Engineer: The target is a fibronectin type-III domain of human usherin.

Target sequence: APQEVQPPVAKSLPSSLLLSWNPPKKANGIITQYCLYMDGRLIYSGSEENYIVTDLAVFTPHQFLLSACTHVGCTNSSWVLLYTAQLPPE

Starting antibody Fv, numbered sequentially along each chain: VH: QITLKESGPTLVKPTQTLTLTCTFSGFSLDDDNIKVSWIRQPPGKALEWLASINFNDRTLNNPSLKSRLTVTKDTSKNQVVLTMTNMDPVDTATYYCAREVRDGPIIIPFDIWGQGTLVTVSS VL: DIQMTQSPSSLSTSVGDRVTITCRASQDIFDLLAWYQQKPGKAPKLLIYAADNLESGVASRFSGSGSGTDFTFTISSLQPEDVATYFCQQSLRRPYTFGQGTKLEIK

Folding the sequences together gives this model.
């Protein structure tokens, strides 16, 4: 199973989060998929190292967790809190 | 000072395998924020991304060329190697290696390029 | 694949003029767009990333704007050394794709 799985980072937009992550340095095998959870709910499963969440409220926090999997098993990152951006002043 | 330089044959016959080496300095592929990519440009045509490789040997290949491309690295020598099988005259192009850097949440694509090497595929 | 369509394909204008080049993506790429300059026989040089961020060491007459699908590259006052081909590139999704280029000349 992978070790030291890091949580995602985000580029924050007012209604979107552009999430990305690096593979774990200690994958202990071939990574077969990533699973991304937002506020406890699975929102992405696949082999890409990024995901875009749209239709979010402005300046609102969401908790994210990344799981990285090999054919042997999956390992979770810690949770991270990521905010959508504020709207520019008018 | 950050540099990349492509090396390898400049003339290849159809059906042969091309092997190009990108030698770089001023950074390391042990940095998990860095990828090295191969990009080609046929004469007078648009650039075409071929493949990228990162610190843990994960490669991402252009699907249109997936079965023909292999990218490997030797981090101790600061080298990335492209292997492309079954060359054809349409593969005649200048081949570049370039780096991509992630700076926090921002990705800076292809901020430094090698000088390029022209590969001609001809009988 | 995400197609990148540049216009115009070529442009001839005078020193000191404002130059505008556009790039359109076939789907929303947010601001994940870069602009490159390529002089004959040379590798591309990154000018702008993330739609509007000027790369270090790049002259301030170069600028970019846009988000979503429509992007604009501007040279505020054309200089003789700006004769080159200019390319946009999306970095949202593999395969990364480039525009066909805009060849800029001085009349």
């Amino acid at each position: 199973a992978p070790q030291e799985v890091q949580p995602p980072v985000a580029k924050s937009l007012p209604s979107s989060l552009l999430l990305s992550w690096n593979p774990p340095k200690k994958a202990n095998g071939i990574i077969t998929q990533y699973c991304l959870y937002m506020d406890g709910r699975l929102i992405y499963s696949g082999s890409e190292e990024n995901y875009i969440v749209t239709d979010l409220a402005v300046f609102t926090p969401h908790q994210f967790l990344l799981s990285a999997c090999t054919h042997v098993g999956c390992t979770n990152s810690s949770w991270v809190l990521l905010y959508t951006a504020q709207l520019p002043p008018e | 000072q950050i540099t990349l330089k492509e090396s390898g044959p400049t003339l290849v016959k159809p059906t042969q395998t091309l092997t190009l080496t990108c030698t770089f300095s001023g950074f390391s592929l042990d940095d998990d924020n860095i990828k090295v990519s191969w990009i080609r440009q046929p004469p007078g045509k648009a650039l075409e991304w071929l493949a990228s490789i990162n610190f843990n040997d994960r490669t991402l290949n252009n699907p249109s060329l997936k079965s023909r491309l292999t990218v490997t690295k030797d981090t101790s020598k600061n080298q990335v190697v492209l292997t492309m099988t079954n060359m054809d005259p349409v593969d005649t192009a200048t081949y570049y290696c370039a780096r991509e850097v992630r700076d926090g949440p921002i990705i800076i694509p292809f901020d430094i390029w090698g000088q390029g090497t022209l590969v001609t595929v001809s009988s | 694949d995400i197609q990148m369509t540049q216009s115009p394909s070529s442009l001839s204008t005078s020193v000191g003029d404002r130059v505008t080049i556009t790039c359109r993506a076939s789907q929303d790429i947010f601001d994940l767009l870069a602009w490159y300059q390529q002089k004959p026989g040379k590798a591309p040089k990154l000018l702008i990333y993330a739609a509007d961020n000027l790369e270090s060491g790049v002259a301030s007459r170069f600028s970019g704007s846009g988000s979503g699908t429509d992007f604009t590259f501007t040279i505020s006052s054309l200089q003789p050394e700006d004769v080159a081909t200019y390319f946009c590139q999306q970095s949202l999704r593999r395969p990364y794709t480039f525009g066909q280029g805009t060849k800029l000349e001085i009349k």

Analyst: All the structures and outcomes here are computed predictions, and none has been checked by experiment.

Engineer: The first trial is VH Asp32Asn/VL Leu92Arg. What happens?

Analyst: VH Asp32, in CDR-H1, lies against target Asn22 and Lys25, with a backbone hydrogen bond to Asn22. VL Leu92, in CDR-L3, touches target Ile52. The pair ranks better and becomes the working design. VH Asn32 hydrogen-bonds to target Asn22 and the Pro23 backbone, while VL Arg92 still touches Ile52. Nearby, VH Asn54 gains a bond to target Glu49, and VH Asn56 to the backbone of target Gly29 and Ile31. This network may explain the gain, but neither edit can be credited alone.

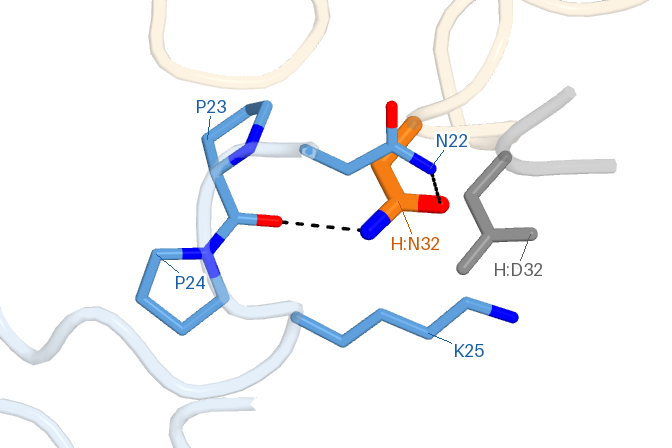
VH Asp32Asn is shown with the old side chain gray, the new one orange, and target Asn22, Pro23, Pro24 and Lys25 blue. Dashes in these pictures mark polar contacts in a single prediction; a bond that most other predictions lack is treated as absent in the text.

Engineer: In CDR-H2, VH Leu60 only grazes target Glu48. What about Leu60Trp?

Analyst: It ranks better and is carried forward. The tryptophan rests against target Glu49, and VH Asp57 now meets target Ile30. The broad ring probably covers surface that leucine cannot reach.

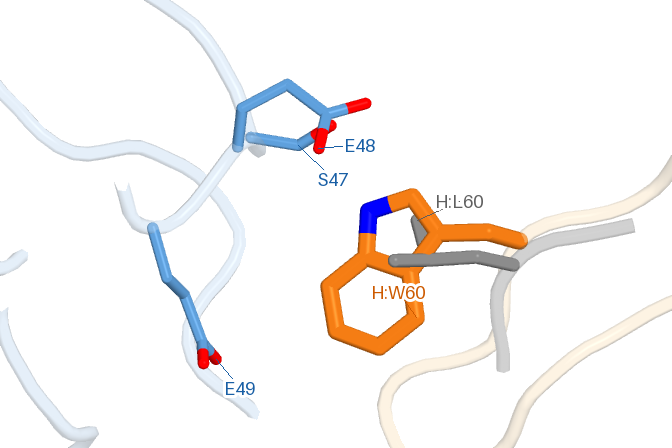
VH Leu60Trp is shown beside target Ser47, Glu48 and Glu49.

Engineer: VH Asn56 touches target Pro23 and Ile30 and bonds to the Gly29 and Ile31 backbone. How does Asn56Ser fare?

Analyst: It ranks worse, so asparagine stays. Serine keeps only the Pro23 contact, and VH Asp57 loses target Ile30, although VH Trp60 gains a bond to target Glu48. Serine seems too short to reach that loop's backbone.

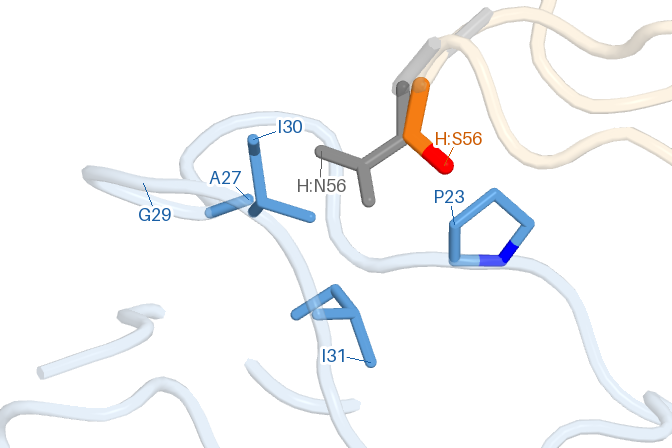
VH Asn56Ser appears with target Pro23, Gly29, Ile30 and Ile31.

Engineer: And VL Glu55Gln, in CDR-L2, where the glutamate has no lasting target contact?

Analyst: The ranking is about the same, and the edit is not kept. Glutamine makes no steady contact either, so this charge probably matters little.

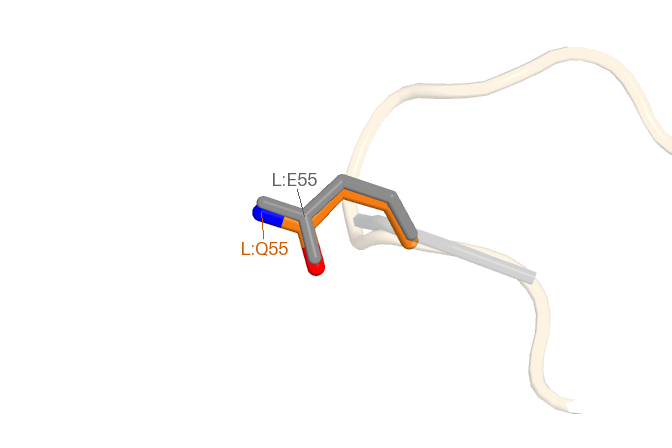
VL Glu55Gln is shown with no target residue near enough to draw.

Engineer: What if they come together, as VH Asn56Ser/VL Glu55Gln?

Analyst: Of the old residues, only VH Asn56 engages the target, at Pro23 and Gly29 through Ile31. The combination ranks worse and is dropped. Serine again retains just Pro23, and the single edits point to it as the cause.

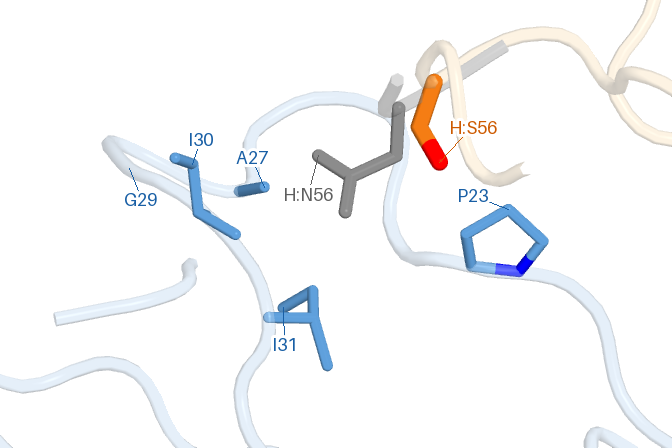
The VH Asn56Ser edit of this pair is shown near target Pro23, Gly29, Ile30 and Ile31.

Engineer: VH Phe55, in CDR-H2, leans on target Lys25. What does Phe55Ser do?

Analyst: This ranks better and joins the working design. Serine only brushes target Pro23, so new contacts don't explain the result. Perhaps a small polar residue suits this spot better than a bulky hydrophobic ring.

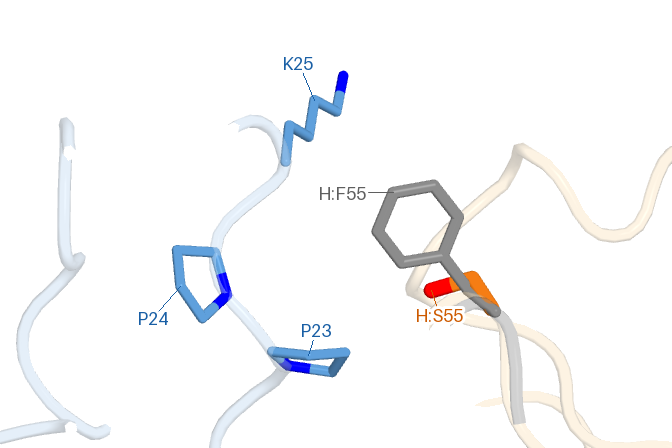
VH Phe55Ser is shown beside target Pro23, Pro24 and Lys25.

Engineer: VH Asn32 touches target Asn22, Pro23 and Lys25, hydrogen-bonding to the first two. How about Asn32Trp?

Analyst: Tryptophan ranks worse. It touches the same residues without those bonds, while VH Arg102 gains a bond to target Ser20. Either its bulk or the missing bonds could be responsible.

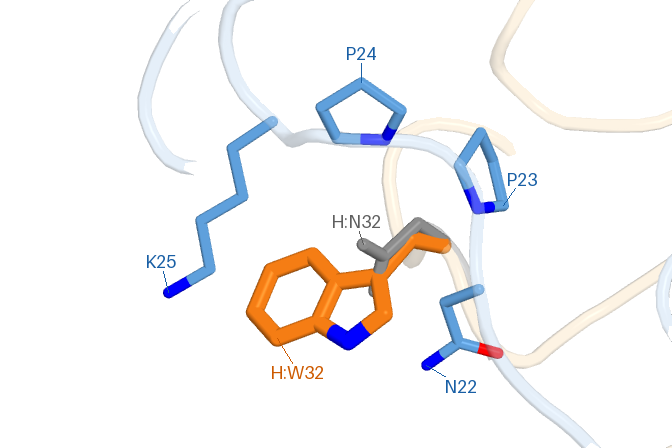
VH Asn32Trp appears with target Asn22, Pro23 and Lys25.

Engineer: VL Arg92 rests on target Ile52. What comes of reversing its charge with Arg92Asp?

Analyst: The design ranks worse, and arginine remains. Aspartate hardly reaches target Asn50 and Ile52. It probably lacks the hydrocarbon length that lets leucine or arginine cover Ile52, and its charge may be unwelcome near target Glu48 and Glu49.

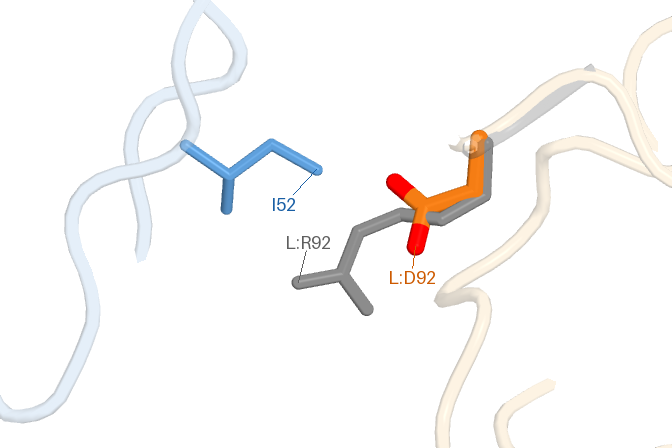
VL Arg92Asp is shown next to target Ile52.

Engineer: VH Trp60 lies against target Glu49. What if Trp60Leu restores the starting residue?

Analyst: That ranks far worse, so tryptophan stays. Leucine has no stable target contact. VH Asn56 also loses its bonds to target Gly29 and Ile31 and its contact with Ile30, meeting Pro24 and Ala27 instead. The ring may therefore help position the rest of CDR-H2.

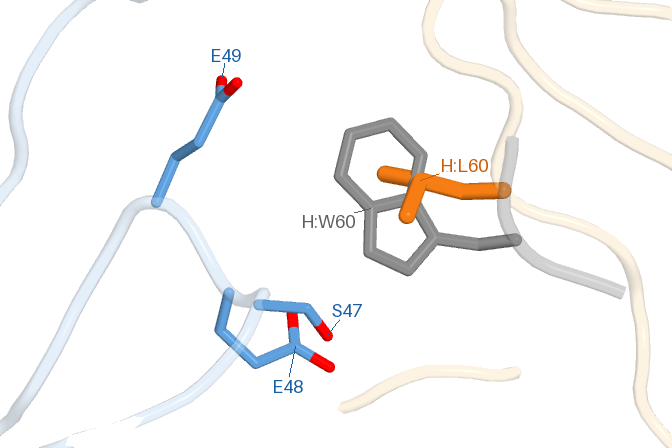
VH Trp60Leu appears beside target Ser47, Glu48 and Glu49.

Engineer: Back at VH Asn32, with its bonds to target Asn22 and Pro23, how does Asn32Val do?

Analyst: It ranks about level with the working design and is not adopted. Valine touches target Asn22, Pro23 and Lys25 without hydrogen bonds. Those bonds thus look dispensable, which makes size the likelier problem with tryptophan.

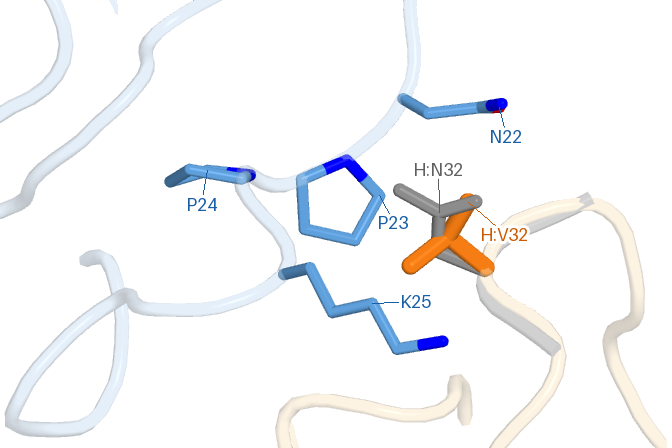
VH Asn32Val is shown with target Asn22, Pro23 and Lys25.

Engineer: VH Asn54, in CDR-H2, hydrogen-bonds to target Glu49. What about Asn54Leu?

Analyst: Leucine ranks far worse and is discarded. It touches target Pro23 but cannot bond to Glu49, which also loses its salt bridge with VH Lys35. VH Asn32 loses its bond to target Asn22. New contacts, including a salt bridge from VH Arg58 to target Glu48, don't compensate. Glu49 appears to need its polar partners.

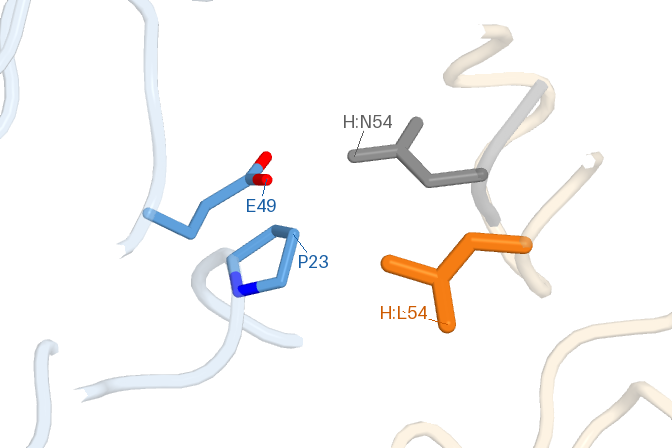
VH Asn54Leu is shown with target Pro23 and Glu49.

Engineer: How does VH Gly104Arg/VL Phe30Met turn out?

Analyst: VH Gly104, in CDR-H3, skims target Val9 and Ser20, while VL Phe30, in CDR-L1, covers Leu18, Ile52 and Thr54 on the target's strands. Together the edits rank far worse, and neither is kept. Arginine reaches target Val9 and Asn22, but methionine retains only Ile52. Lost aromatic coverage or crowding in CDR-H3 could be the cause, and this trial cannot separate them.

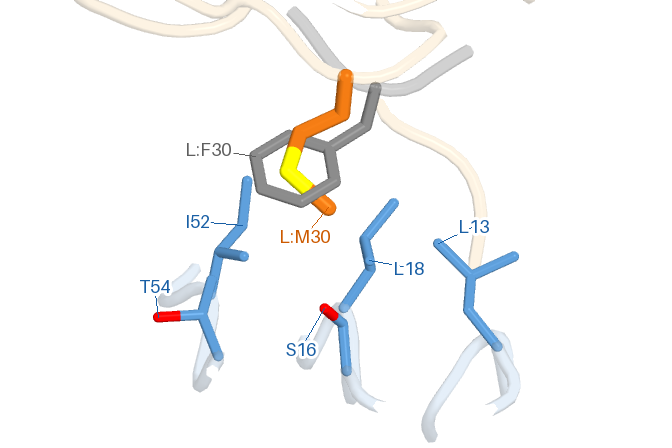
VL Phe30Met, one edit of the pair, appears with target Leu18, Ile52 and Thr54.

Engineer: And VH Asn56Tyr/Pro105Phe?

Analyst: VH Asn56 holds target Pro23 and Gly29 through Ile31, and VH Pro105, in CDR-H3, sits on target Ala10 and Lys11. This pair ranks far worse and is set aside. Tyrosine bonds to the backbone of target Pro24 and Lys25 instead, and VH Asn32 loses its bond to target Asn22. Phenylalanine keeps proline's contacts. Losing the loop around target Ile30 is a plausible cause, though losing proline's rigidity may also count.

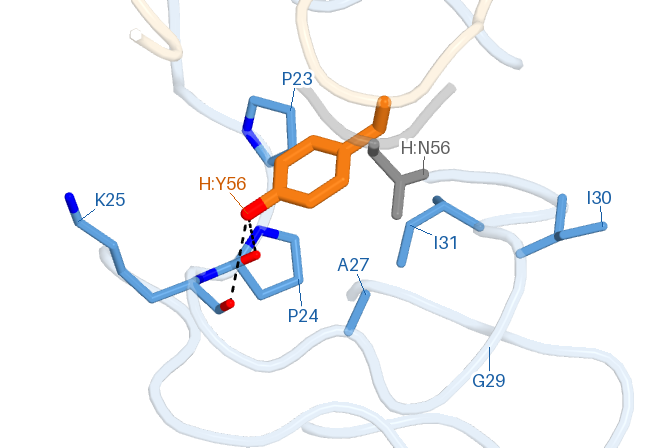
VH Asn56Tyr is shown among target Pro23, Pro24, Lys25, Gly29, Ile30 and Ile31.

Engineer: VH Arg58, in CDR-H2, hydrogen-bonds to target Ser47. What follows from Arg58Tyr?

Analyst: It ranks far worse, leaving arginine in place. Tyrosine meets target Pro23, Ala27 and Ile31 and bonds to the Pro24 backbone. VH Asn32 loses target Pro23, and the salt bridge between VH Lys35 and target Glu49 breaks. The ring seems to gain its contacts by shifting the pose at its neighbours' expense.

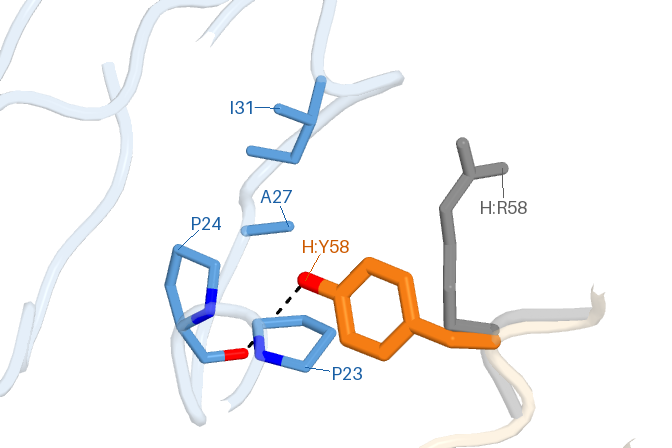
VH Arg58Tyr is shown near target Pro23, Pro24, Ala27 and Ile31, with the old binder laid onto the new pose.

Engineer: VH Pro105 sits on target Ala10 and Lys11. What about Pro105Gly?

Analyst: Glycine ranks worse and is not kept. It makes only glancing contact with target Val9, Ala10, Lys11 and Ser20. Removing the ring probably costs both packing and loop stiffness.

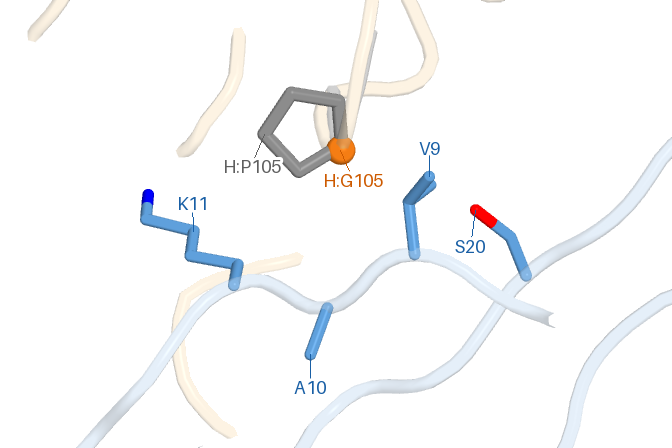
VH Pro105Gly appears with target Val9, Ala10, Lys11 and Ser20.

Engineer: What does VH Pro105Met/VL Phe30Pro give?

Analyst: VH Pro105 touches target Ala10 and Lys11, and VL Phe30 spans target Leu18, Ile52 and Thr54. The result ranks worse, so both stay. Methionine preserves the Ala10 and Lys11 contacts, while the new VL proline misses Thr54. Reduced strand coverage may contribute, but either edit could also alter its loop's shape.

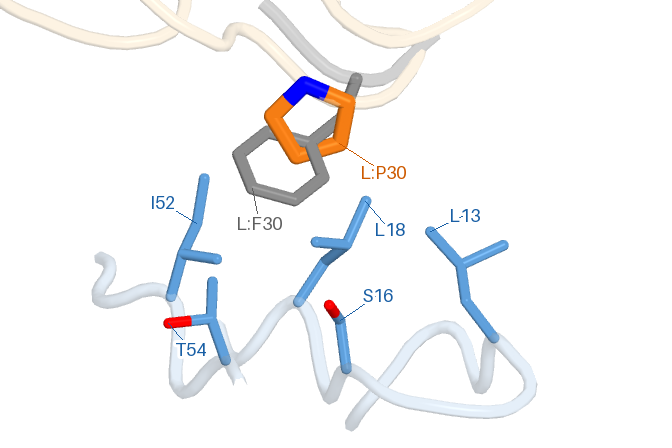
VL Phe30Pro is shown facing target Leu18, Ile52 and Thr54.

Engineer: And VL Phe30Met alone, replacing the ring over target Leu18, Ile52 and Thr54?

Analyst: On its own it ranks worse and is dropped. Methionine keeps Leu18 and Ile52 but loses Thr54, suggesting that a flat ring spans this patch better. The fall is larger with VH Gly104Arg present, so that edit probably adds a cost in the pair.

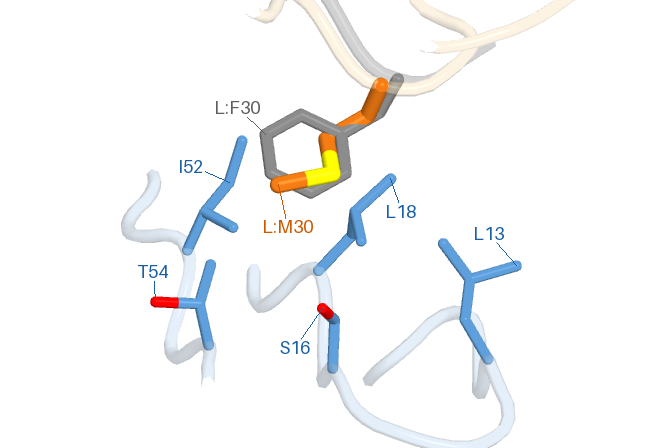
VL Phe30Met is shown beside target Leu13, Leu18, Ile52 and Thr54.

Engineer: VH Asn33, in CDR-H1, bonds to target Asn22, and VH Asn54 to target Glu49. How does VH Asn33Asp/Asn54Ser fare?

Analyst: It ranks far worse and is not carried forward. Aspartate keeps the Asn22 bond, but serine has no steady target contact. VH Asn32 also loses its bond to target Asn22 and its packing against Pro23 and Lys25. The missing Glu49 bond echoes VH Asn54Leu, although the added negative charge may share the blame.

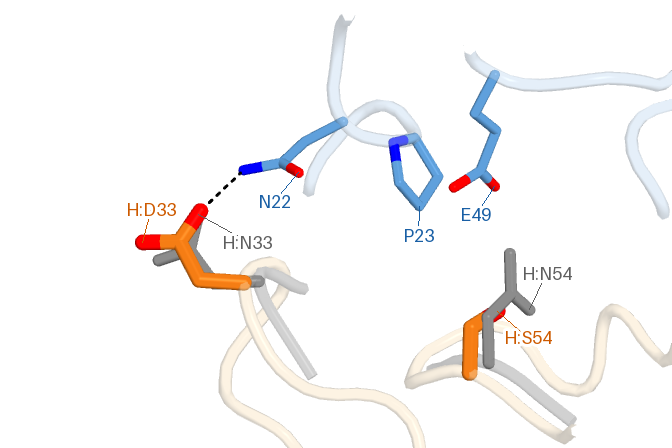
VH Asn33Asp/Asn54Ser appears with target Asn22, Pro23 and Glu49.

Engineer: Which design is best overall?

Analyst: The working design carrying VH Asp32Asn/Phe55Ser/Leu60Trp and VL Leu92Arg. It ranks far better than the start, and its interface is predicted with confidence.

Its sequence: VH: QITLKESGPTLVKPTQTLTLTCTFSGFSLDDNNIKVSWIRQPPGKALEWLASINSNDRTWNNPSLKSRLTVTKDTSKNQVVLTMTNMDPVDTATYYCAREVRDGPIIIPFDIWGQGTLVTVSS VL: DIQMTQSPSSLSTSVGDRVTITCRASQDIFDLLAWYQQKPGKAPKLLIYAADNLESGVASRFSGSGSGTDFTFTISSLQPEDVATYFCQQSRRRPYTFGQGTKLEIK

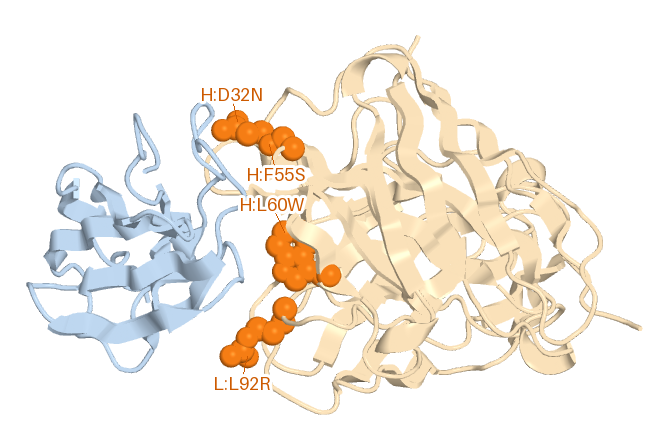
The whole final complex is shown with the target pale blue, the binder pale orange, and side chains that differ from the start as orange spheres.

Engineer: What does this target want from a binder?

Analyst: The predictions favor an interface built around CDR-H2. Target Glu49 is met by a hydrogen bond from VH Asn54, a positive charge from VH Lys35 and a large ring at VH Trp60. VH Asn56 supplies an amide that reaches the backbone of target Gly29 and Ile31, and VH Arg58 bonds to target Ser47. Near target Asn22 through Lys25, compact neutral residues are favored: asparagine or valine at VH 32, and serine at VH 55.

On the target's strands, the predictions favor proline at VH 105, an aromatic ring at VL 30 and a side chain long enough to cover target Ile52 at VL 92. Modelled salt bridges also join VL Asp31 to target Lys11 and VL Arg94 to target Glu48, though no trial edits those positions.

They disfavor tryptophan at VH 32, tyrosine at VH 58, aspartate at VL 92, and edits that strip target Glu49 of its partners or release the loop around target Ile30, even when new contacts form in exchange.